The starting design was a 77-residue minibinder that laid two helices against loops and a short stretch of strand on an alkaline serine protease from Verrucomicrobiae.

Target sequence: MDNRPTPTPAPWISPAEAAEALRTGTGRGVRIAVLDSGIDWRHYWLRRLKRAGDVVVRQEEGRLVGAPGKGEDVFGHGTAVAWIIHSLAPEAEIMSIRVLDEGNHARSEIICEGAEQALDHGAHILNCSFGARLRQQVLMFKSWTDRAYLEQRHVVAACNNEDFRRPEWPGDFTSVITVNMVSDVPPDALVANQPGALVEFAALGVGLRVPWLDGRWAIRTGSSFAAPRVTALLARLLSVFPGLSPWEAKSLLLRVARPAGDFTAPEPEPVPHPGMGFPAPGPAMPAFGAASPDTGAGQRIP

Starting binder sequence: PLIKKSDKPLTDEEFIKFLYESVDFVESLPENVKMFKKEGDNDEEDLEEFIEFMISLLKNFIEDVKDVSKRKFGIKL

Backbone model:
């Protein structure tokens, strides 16, 4: 038995200090890769966003490569995700990695190359507002999620919208920060799910008014819109405490997350007038909410 | 654009989708004004940029209407 006094450990970041970073951080010095359908850089509501690059995965000479993108979003989802991050972490640098097509769908090899491109370009956080369920696709995702972990890069992912107990990846990897959706919390709330829940975090993701293609605003629901809120909060944390490992950052977030009931509900949005006699808007919503196993967007029950 | 560029005539289903998208587009225009007002401390240069943005949205929509008129009804507006 060793009776020598142990050295006093260096001070560790307290829950109060982490919570303060979540309130006051700006994302300065943090590079976020948005792996999605692209980002419309010409969108007015993104005019002050700090751009860090635009990559499209394409096949050249028999291999997948990242090529310069043209600042386009082929679906709308990526533009909404980028806007959410920018609204909450305005000093963060955002890079577009287009891996989803105009149906909001991707091949796993495209996603994997996009993730490698994000890491090669120095991303601190990869935002993955998608998920895959096929077991053979899961093992393909392990290579870059392990690389991210070992290189001290962070991965944030949406969970399955219909049933968070049905595993989707990359979100179901324990090294990944996985996000479910809730309603009636502030846009910057970091929510702890109920005790015993498999998905540890939630954020506002229901009935969101977000920018979309062609300068429009759309009402959207999905864990894919909740995940970027946690990405932005993580960027705030990293802007105050740079160099946190994925393990350290996730541990701090777990300690400061609070049940949904601890938050004041946001002010309600005006409802559309129902008496217009036209078909319901949002034809892209069913495709988005019925996305393939490679995306986190899903259907909602009532 | 609310509709893919093409030389092909529109189907009835594509036309109905365009009408649906058009209503959604028009109903979303006030949200841009609401968000601009929420941004606060906008200066004259920001206002000019915002007005140009709104004008470009309307011009693009008009071009979509012209395209649909031609491809669905053979009417050149």
């Amino acid at each position: 038995m060793d009776n020598r006094p142990t050295p006093t450990p260096a001070p560790w970041i307290s829950p109060a200090e982490a919570a303060e970073a979540l309130r006051t951080g700006t994302g300065r010095g943090v590079r976020i890769a948005v792996l999605d359908s692209g980002i419309d850089w010409r969108h007015y509501w993104l005019r002050r966003l700090k751009r860090a690059g635009d990559v499209v995965v394409r096949q050249e000479e028999g291999r997948l490569v990242g090529a310069p993108g043209k600042g386009e979003d082929v679906f709308g989802h990526g533009t909404a995700v980028a806007w959410i991050i920018h609204s909450l972490a305005p000093e963060a640098e955002i890079m577009s990695i287009r891996v989803l097509d105009e149906g909001n769908h991707a091949r796993s090899e495209i996603i994997c190359e996009g993730a490698e491109q994000a890491l090669d370009h120095g991303a601190h956080i990869l935002n993955c507002s998608f998920g895959a369920r096929l077991r053979q696709q899961v093992l393909m995702f392990k290579s870059w999620t392990d690389r991210a972990y070992l290189e001290q890069r962070h991965v944030v992912a949406a969970c399955n919208n219909e049933d968070f107990r049905r595993p989707e990846w990359p979100g179901d990897f324990t090294s990944v920060i996985t996000v479910n959706m809730v309603s009636d919390v502030p846009p910057d709330a970091l929510v702890a799910n109920q005790p015993g829940a498999l998905v540890e975090f939630a954020a506002l993701g229901v009935g969101l008014r977000v920018p979309w293609l062609d300068g429009r605003w759309a009402i959207r629901t999905g864990s894919s819109f909740a995940a970027p809120r946690v990405t932005a909060l993580l960027a705030r944390l990293l802007s105050v405490f740079p160099g946190l490992s994925p393990w350290e950052a996730k541990s701090l977030l777990l300690r400061v997350a609070r049940p949904a009931g601890d938050f004041t509900a946001p002010e309600p949005e005006p409802v559309p007038h129902p008496g217009m006699g036209f078909p319901a808007p949002g034809p892209a919503m069913p495709a988005f909410g019925a996305a393939s196993p490679d995306t986190g967007a899903g259907q909602r029950i009532p | 654009p609310l509709i893919k560029k093409s030389d092909k005539p529109l189907t009835d289903e594509e036309f109905i989708k365009f009408l649906y998208e058009s209503v959604d587009f028009v109903e979303s225009l006030p949200e841009n004004v609401k968000m601009f007002k929420k941004e606060g401390d906008n200066d004259e240069e920001d206002l000019e940029e915002f007005i140009e943005f709104m004008i470009s949205l309307l011009k693009n929509f008009i071009e979509d209407v012209k395209d649909v008129s031609k491809r669905k009804f053979g009417i050149k507006l």

On binder helix 1, E21 and D24 formed salt bridges with target R216, while N32 hydrogen-bonded to target W45, W217 and the backbone of G215. Helix 2 set F50 and F53 against target Y44. All structures, and every verdict on whether binding rose, fell or held, were computed rather than measured.

The first design carried K37I and, all told, was predicted to bind the target more strongly. Neither lysine nor isoleucine at this helix 1 position made a lasting target contact, and neighboring binder F36 lost its packing against target Y44. The contacts did not explain the gain. K37I became the incumbent, the design on which further mutations were built.

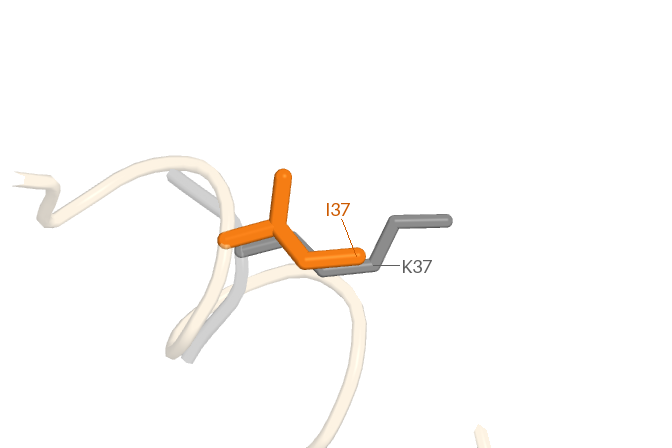
K37I, with no target residue near enough to draw; close-ups show the old side chain in gray, the new one in orange and target residues in blue. Each close-up shows one of several predicted models, with close polar atoms joined by dashes; a bond that most other predictions lack is treated as absent in the text.

Modeling suggested that, with E31Q and E49D, the binder roughly retained its affinity. On helix 1, Q31 still lay against target R209 and W217, giving up a salt bridge to R209 but also a like-charge encounter with target E269. These effects may have canceled. On helix 2, the shorter D49 only grazed target Y44, where glutamate had packed. The incumbent stayed.

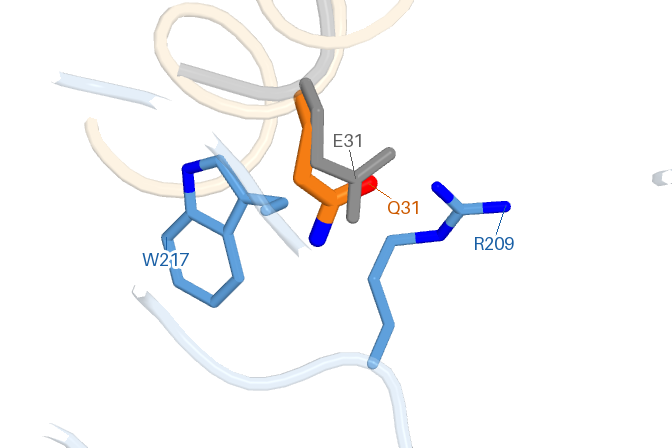
E31Q beside target R209 and W217, with the old binder overlaid on the new pose.

Taken alone, F53M was expected to leave binding about as tight as the incumbent's. Methionine rested against target Y44 from helix 2 as phenylalanine had, suggesting that a flexible hydrophobic chain could supply this contact as well as a ring. It was not kept.

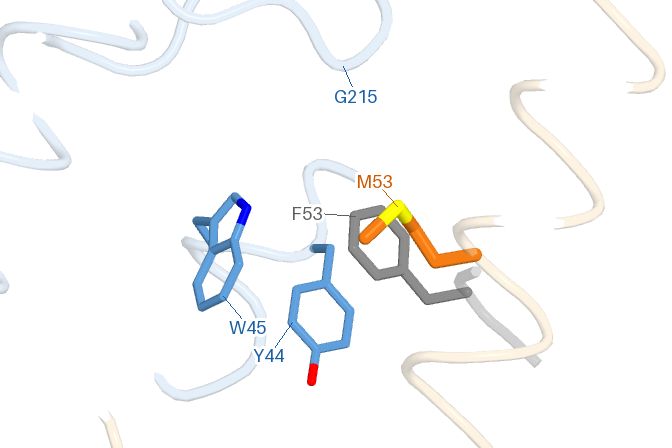
F53M with target Y44, W45 and G215.

The design with P1N and E49K seemingly matched the incumbent in predicted affinity. At the binder's N-terminus, N1 made a backbone hydrogen bond to target D214, which proline had only brushed. K49 still packed against target Y44 despite the reversed charge, probably through its aliphatic stem. Binder N42 and D46 gained polar contacts with target R47, while E31 lost its salt bridge to target R209. Neither mutation was carried forward.

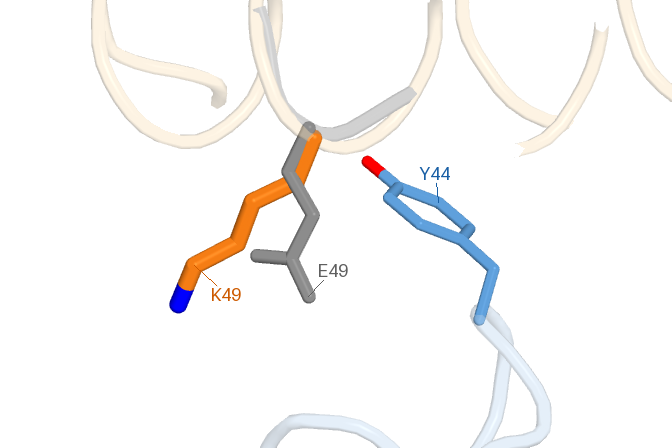
E49K beside target Y44, with the old binder overlaid on the new pose.

Next, N32K sharply lowered predicted binding. The asparagine on helix 1 had hydrogen-bonded to target W45, W217 and the G215 backbone. A compact amide can both accept and donate hydrogen bonds, whereas lysine is longer, charged and only donates. That mismatch was a plausible cause, but the variant could not be placed reliably, so its contacts were unknown. It was dropped.

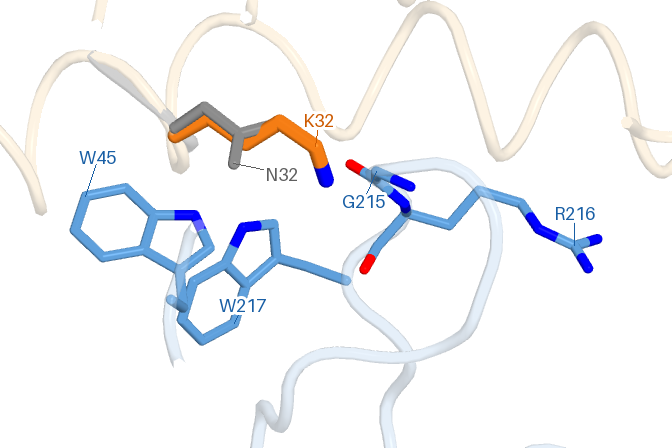
N32K superimposed on the earlier design's pose, with target W45, G215, R216 and W217.

All told, the Y20H and E49P design was predicted to bind more weakly, and it was set aside. Position 20 on helix 1 had no persistent target contact either way. P49 kept little of glutamate's packing against target Y44, and proline may have distorted helix 2. The binder shifted, gaining salt bridges to target R47 but separating its L2 from target R216 and its S28 from target W217.

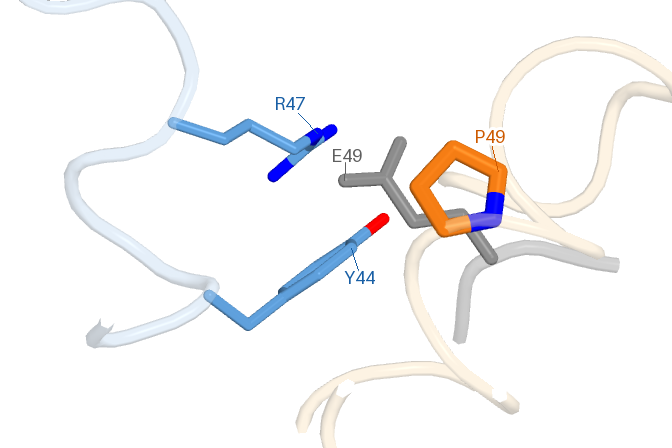
E49P with target Y44 and R47.

Modeling suggested that, upon E27S, S28A, M35F and L57T, the binder lost much of its affinity. Position 27 stayed clear of the target. A28 still touched target R216 but lost serine's packing against target W217 and its hydrogen bond to that residue's backbone. F35 kept methionine's partners, target W45 and W217, while T57 on helix 2 met target D214 in place of G215. The pose moved, and binder E39 and D46 lost salt bridges to target R47 and R48, respectively. No single mutation could be blamed, and none was kept.

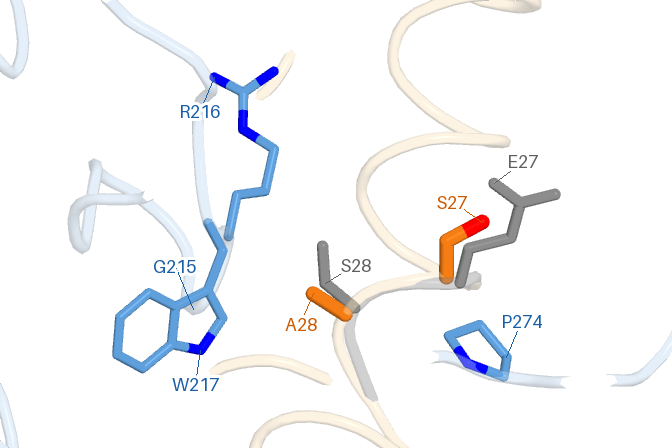
S28A and E27S with target G215, R216, W217 and P274, the old binder overlaid on the new pose.

Taken together, E27W, E39I, N42D and F50M gave a design expected to bind far less tightly than the incumbent. No trustworthy pose emerged, leaving only the old contacts as clues. Binder E39 had paired with target R47 and R48, which isoleucine cannot do, and F50 had packed against target Y44 and W45. Binder E27 had made no stable contact, and loop residue N42 only a glancing one. Losing the acid or the ring may have hurt, and the design was discarded.

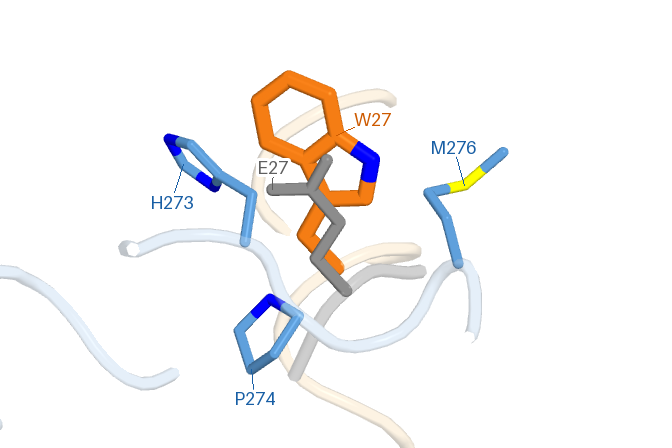
E27W with target H273, P274 and M276.

With P1A and F53W, computed affinity came out higher than the incumbent's. Where F53 had touched only target Y44, W53 packed against target H43, Y44, W45 and G215 and hydrogen-bonded to the R42 backbone. Indole offers a broader face than phenylalanine, plus an NH donor. A1 made a backbone hydrogen bond to target D214, and in the shifted pose binder F36 lay against target Y44 and W45. N1 had made the same kind of bond without a net gain, so tryptophan seemed the likelier cause, though it was not tested alone. Both mutations joined K37I in the incumbent.

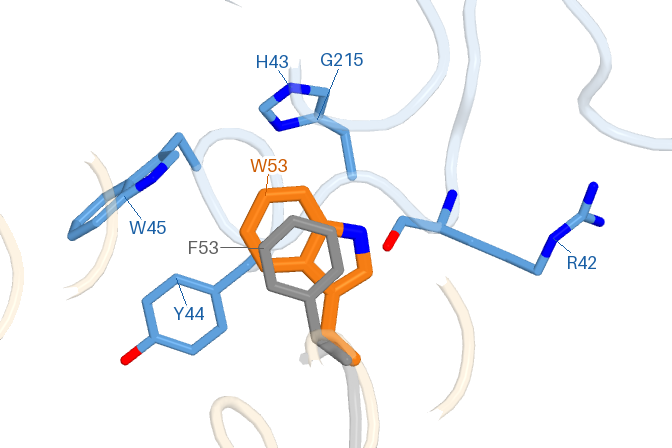
F53W with target R42, H43, Y44, W45 and G215, the old binder overlaid on the new pose.

On this background, E21D kept predicted binding steady. The shorter acid on helix 1 formed a salt bridge with target R216, which glutamate scarcely reached in the incumbent. Surface ion pairs compete with water, which may explain why this one added little. The incumbent was unchanged.

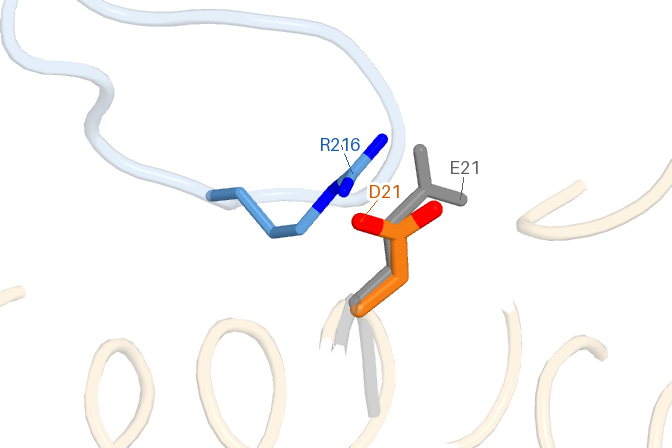
E21D beside target R216, with the old binder overlaid on the new pose.

The design combining T11S, E21D, P30G and D43T was, all told, predicted to bind more strongly. D21 both packed against and paired with target R216. Binder D24 gained a salt bridge to the same arginine, and E31 came to rest on target F278. Loop positions 11 and 43 and helix 1 position 30 had no lasting target contact before or after. Since E21D alone had been neutral, one or more of these probably helped indirectly. All four mutations entered the incumbent.

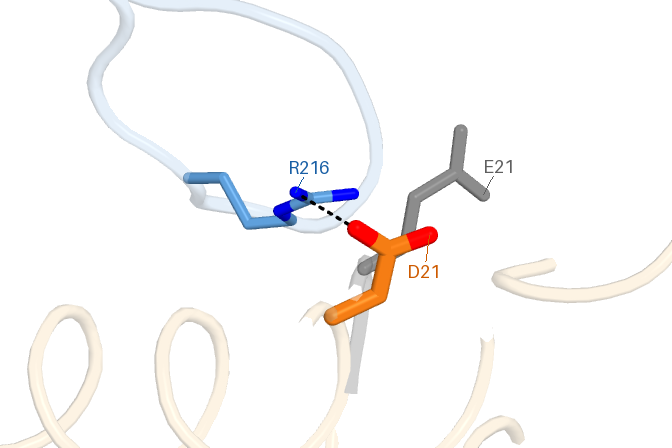
E21D with target R216.

Modeling suggested a large loss of affinity upon M35F, E39S, N42T and W53T. F35 kept target W45 and W217 but traded P272 and F278 for R209. S39 touched target W45 instead of pairing with R47, and T42 lost the loop asparagine's faint contacts. T53 retained only target Y44 from tryptophan's broad footprint, with no hydrogen bond. The pose shifted too. Shrinking position 53 plausibly contributed, but its effect could not be separated from the rest. None was adopted.

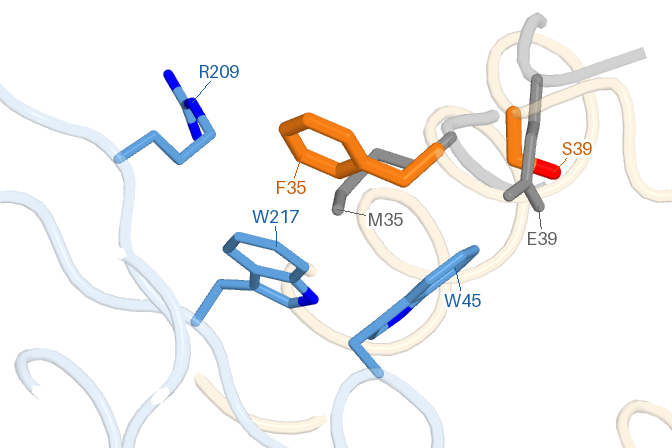
M35F and E39S with target W45, R209 and W217, the old binder overlaid on the new pose.

Taken alone, F36Y gave a design predicted to bind about as tightly as the incumbent. Either ring packed from helix 1 against target Y44 and W45, and the added hydroxyl brought no evident benefit. As the pose adjusted, binder D41 gained salt bridges to target R47 and R48, while K4 and E39 lost theirs to target E102 and R47, perhaps an even trade. F36 was retained.

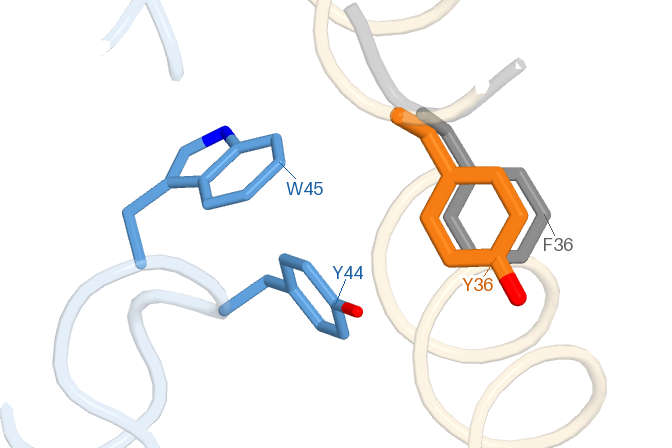
F36Y with target Y44 and W45.

The N32E and F36I design seemingly fell far below the incumbent in modeled affinity and was rejected. E32 still hydrogen-bonded to target W45 and W217 but lost the bond to the G215 backbone, consistent with a carboxylate's inability to donate. I36 kept the ring's partners, target Y44 and W45. The binder moved, taking its L2 and F25 off target D214. A charge at position 32 may have been costly, although F36I could have shared the blame.

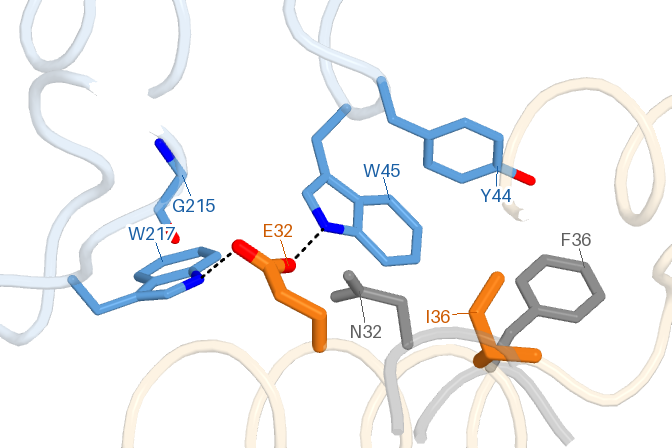
N32E and F36I with target Y44, W45, G215 and W217.

In the next design, N32A lowered predicted binding. Alanine touched target W45 but made none of asparagine's hydrogen bonds to target W45, W217 or G215. The pose shifted, and new contacts from binder E39 to target W45 and from E49 to target R47 apparently did not compensate. This single mutation suggested that the amide itself mattered, beyond being small and uncharged. N32 stayed.

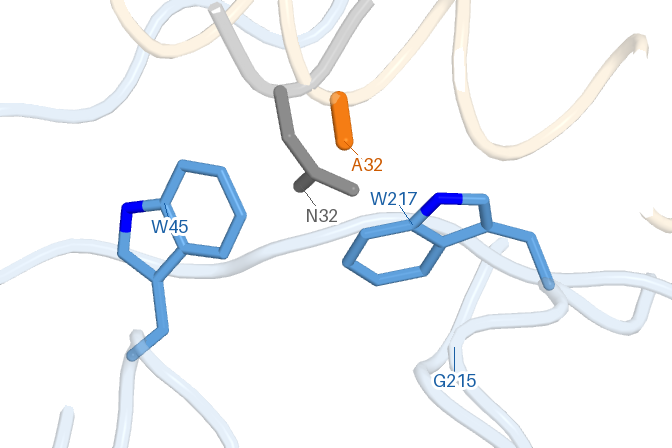
N32A with target W45, G215 and W217.

All told, the design with A1T, L2F, E31F and N32K was predicted to bind far more weakly. T1 and F2 preserved the N-terminal contacts with target D214 and R216, while F31 left target F278 for R209 and W217. K32 bonded to the target G215 backbone but merely lay against W45 and W217, and the pose changed. Losing the tryptophan hydrogen bonds was a likely cause, in line with the earlier N32K result. The incumbent stood.

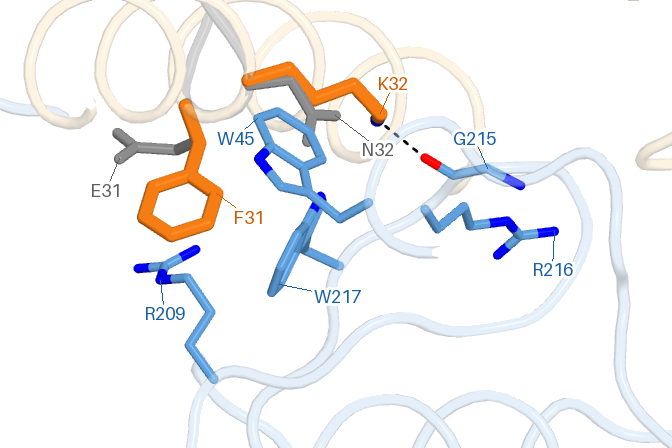
N32K and E31F with target W45, R209, G215, R216 and W217, the old binder overlaid on the new pose.

Modeling suggested that, upon S28W, the binder lost a great deal of affinity. Serine had sat against target R216, one helical turn from binder N32. The variant yielded no dependable pose, so crowding by the bulky indole remained an inference. It was not kept.

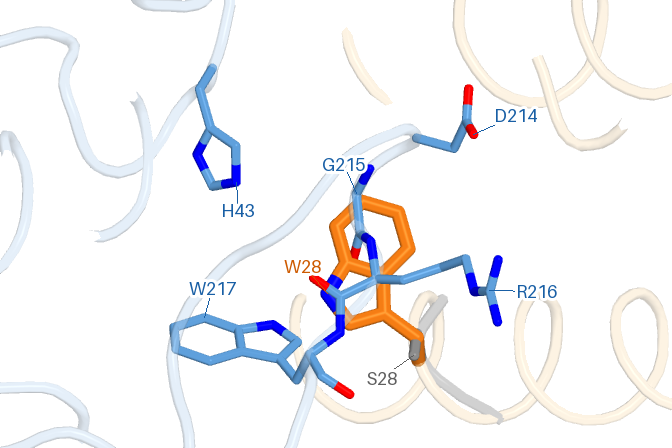
S28W superimposed on the earlier design's pose, with target H43, D214, G215, R216 and W217.

The best design overall carried P1A, T11S, E21D, P30G, K37I, D43T and F53W. It was predicted to bind far better than the start, with a confidently modeled interface.

Final binder sequence: ALIKKSDKPLSDEEFIKFLYDSVDFVESLGENVKMFIKEGDNTEEDLEEFIEWMISLLKNFIEDVKDVSKRKFGIKL

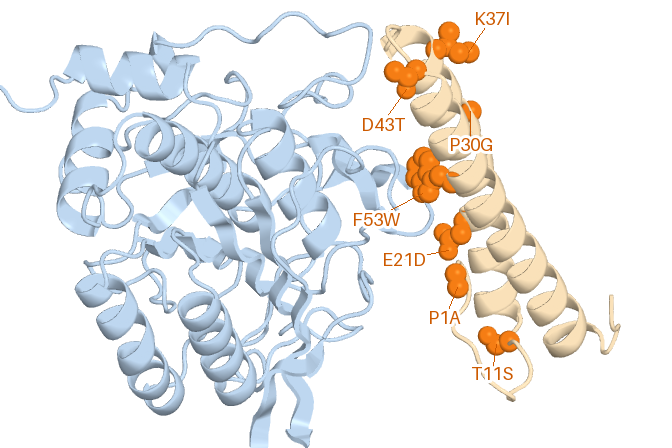
The whole final complex, with the target in pale blue, the binder in pale orange and side chains that differ from the start as orange spheres.

The predictions favored a binder that engaged the target's Y44 and W45 loop together with its D214 to W217 stretch. At the center, binder position 32 was best served by asparagine, bonding to both target tryptophans and the G215 backbone. Position 53 did best in designs with tryptophan, which combined broad packing with a bond to the target backbone. Hydrophobic binder residues F25, M35, F36, F50 and L57 surrounded these, with tyrosine tolerated at 36 and a small serine fitting at 28. At the rim, binder acids at 21 and 24 met target R216, and those at 39 and 46 met target R47 or R48, though an extra salt bridge alone did not ensure a gain. The predictions disfavored charge or loss of the amide at 32 and bulk at 28. Less certainly, because these came with other mutations, they also disfavored proline at 49, loss of the acid at 39 and a small side chain at 53.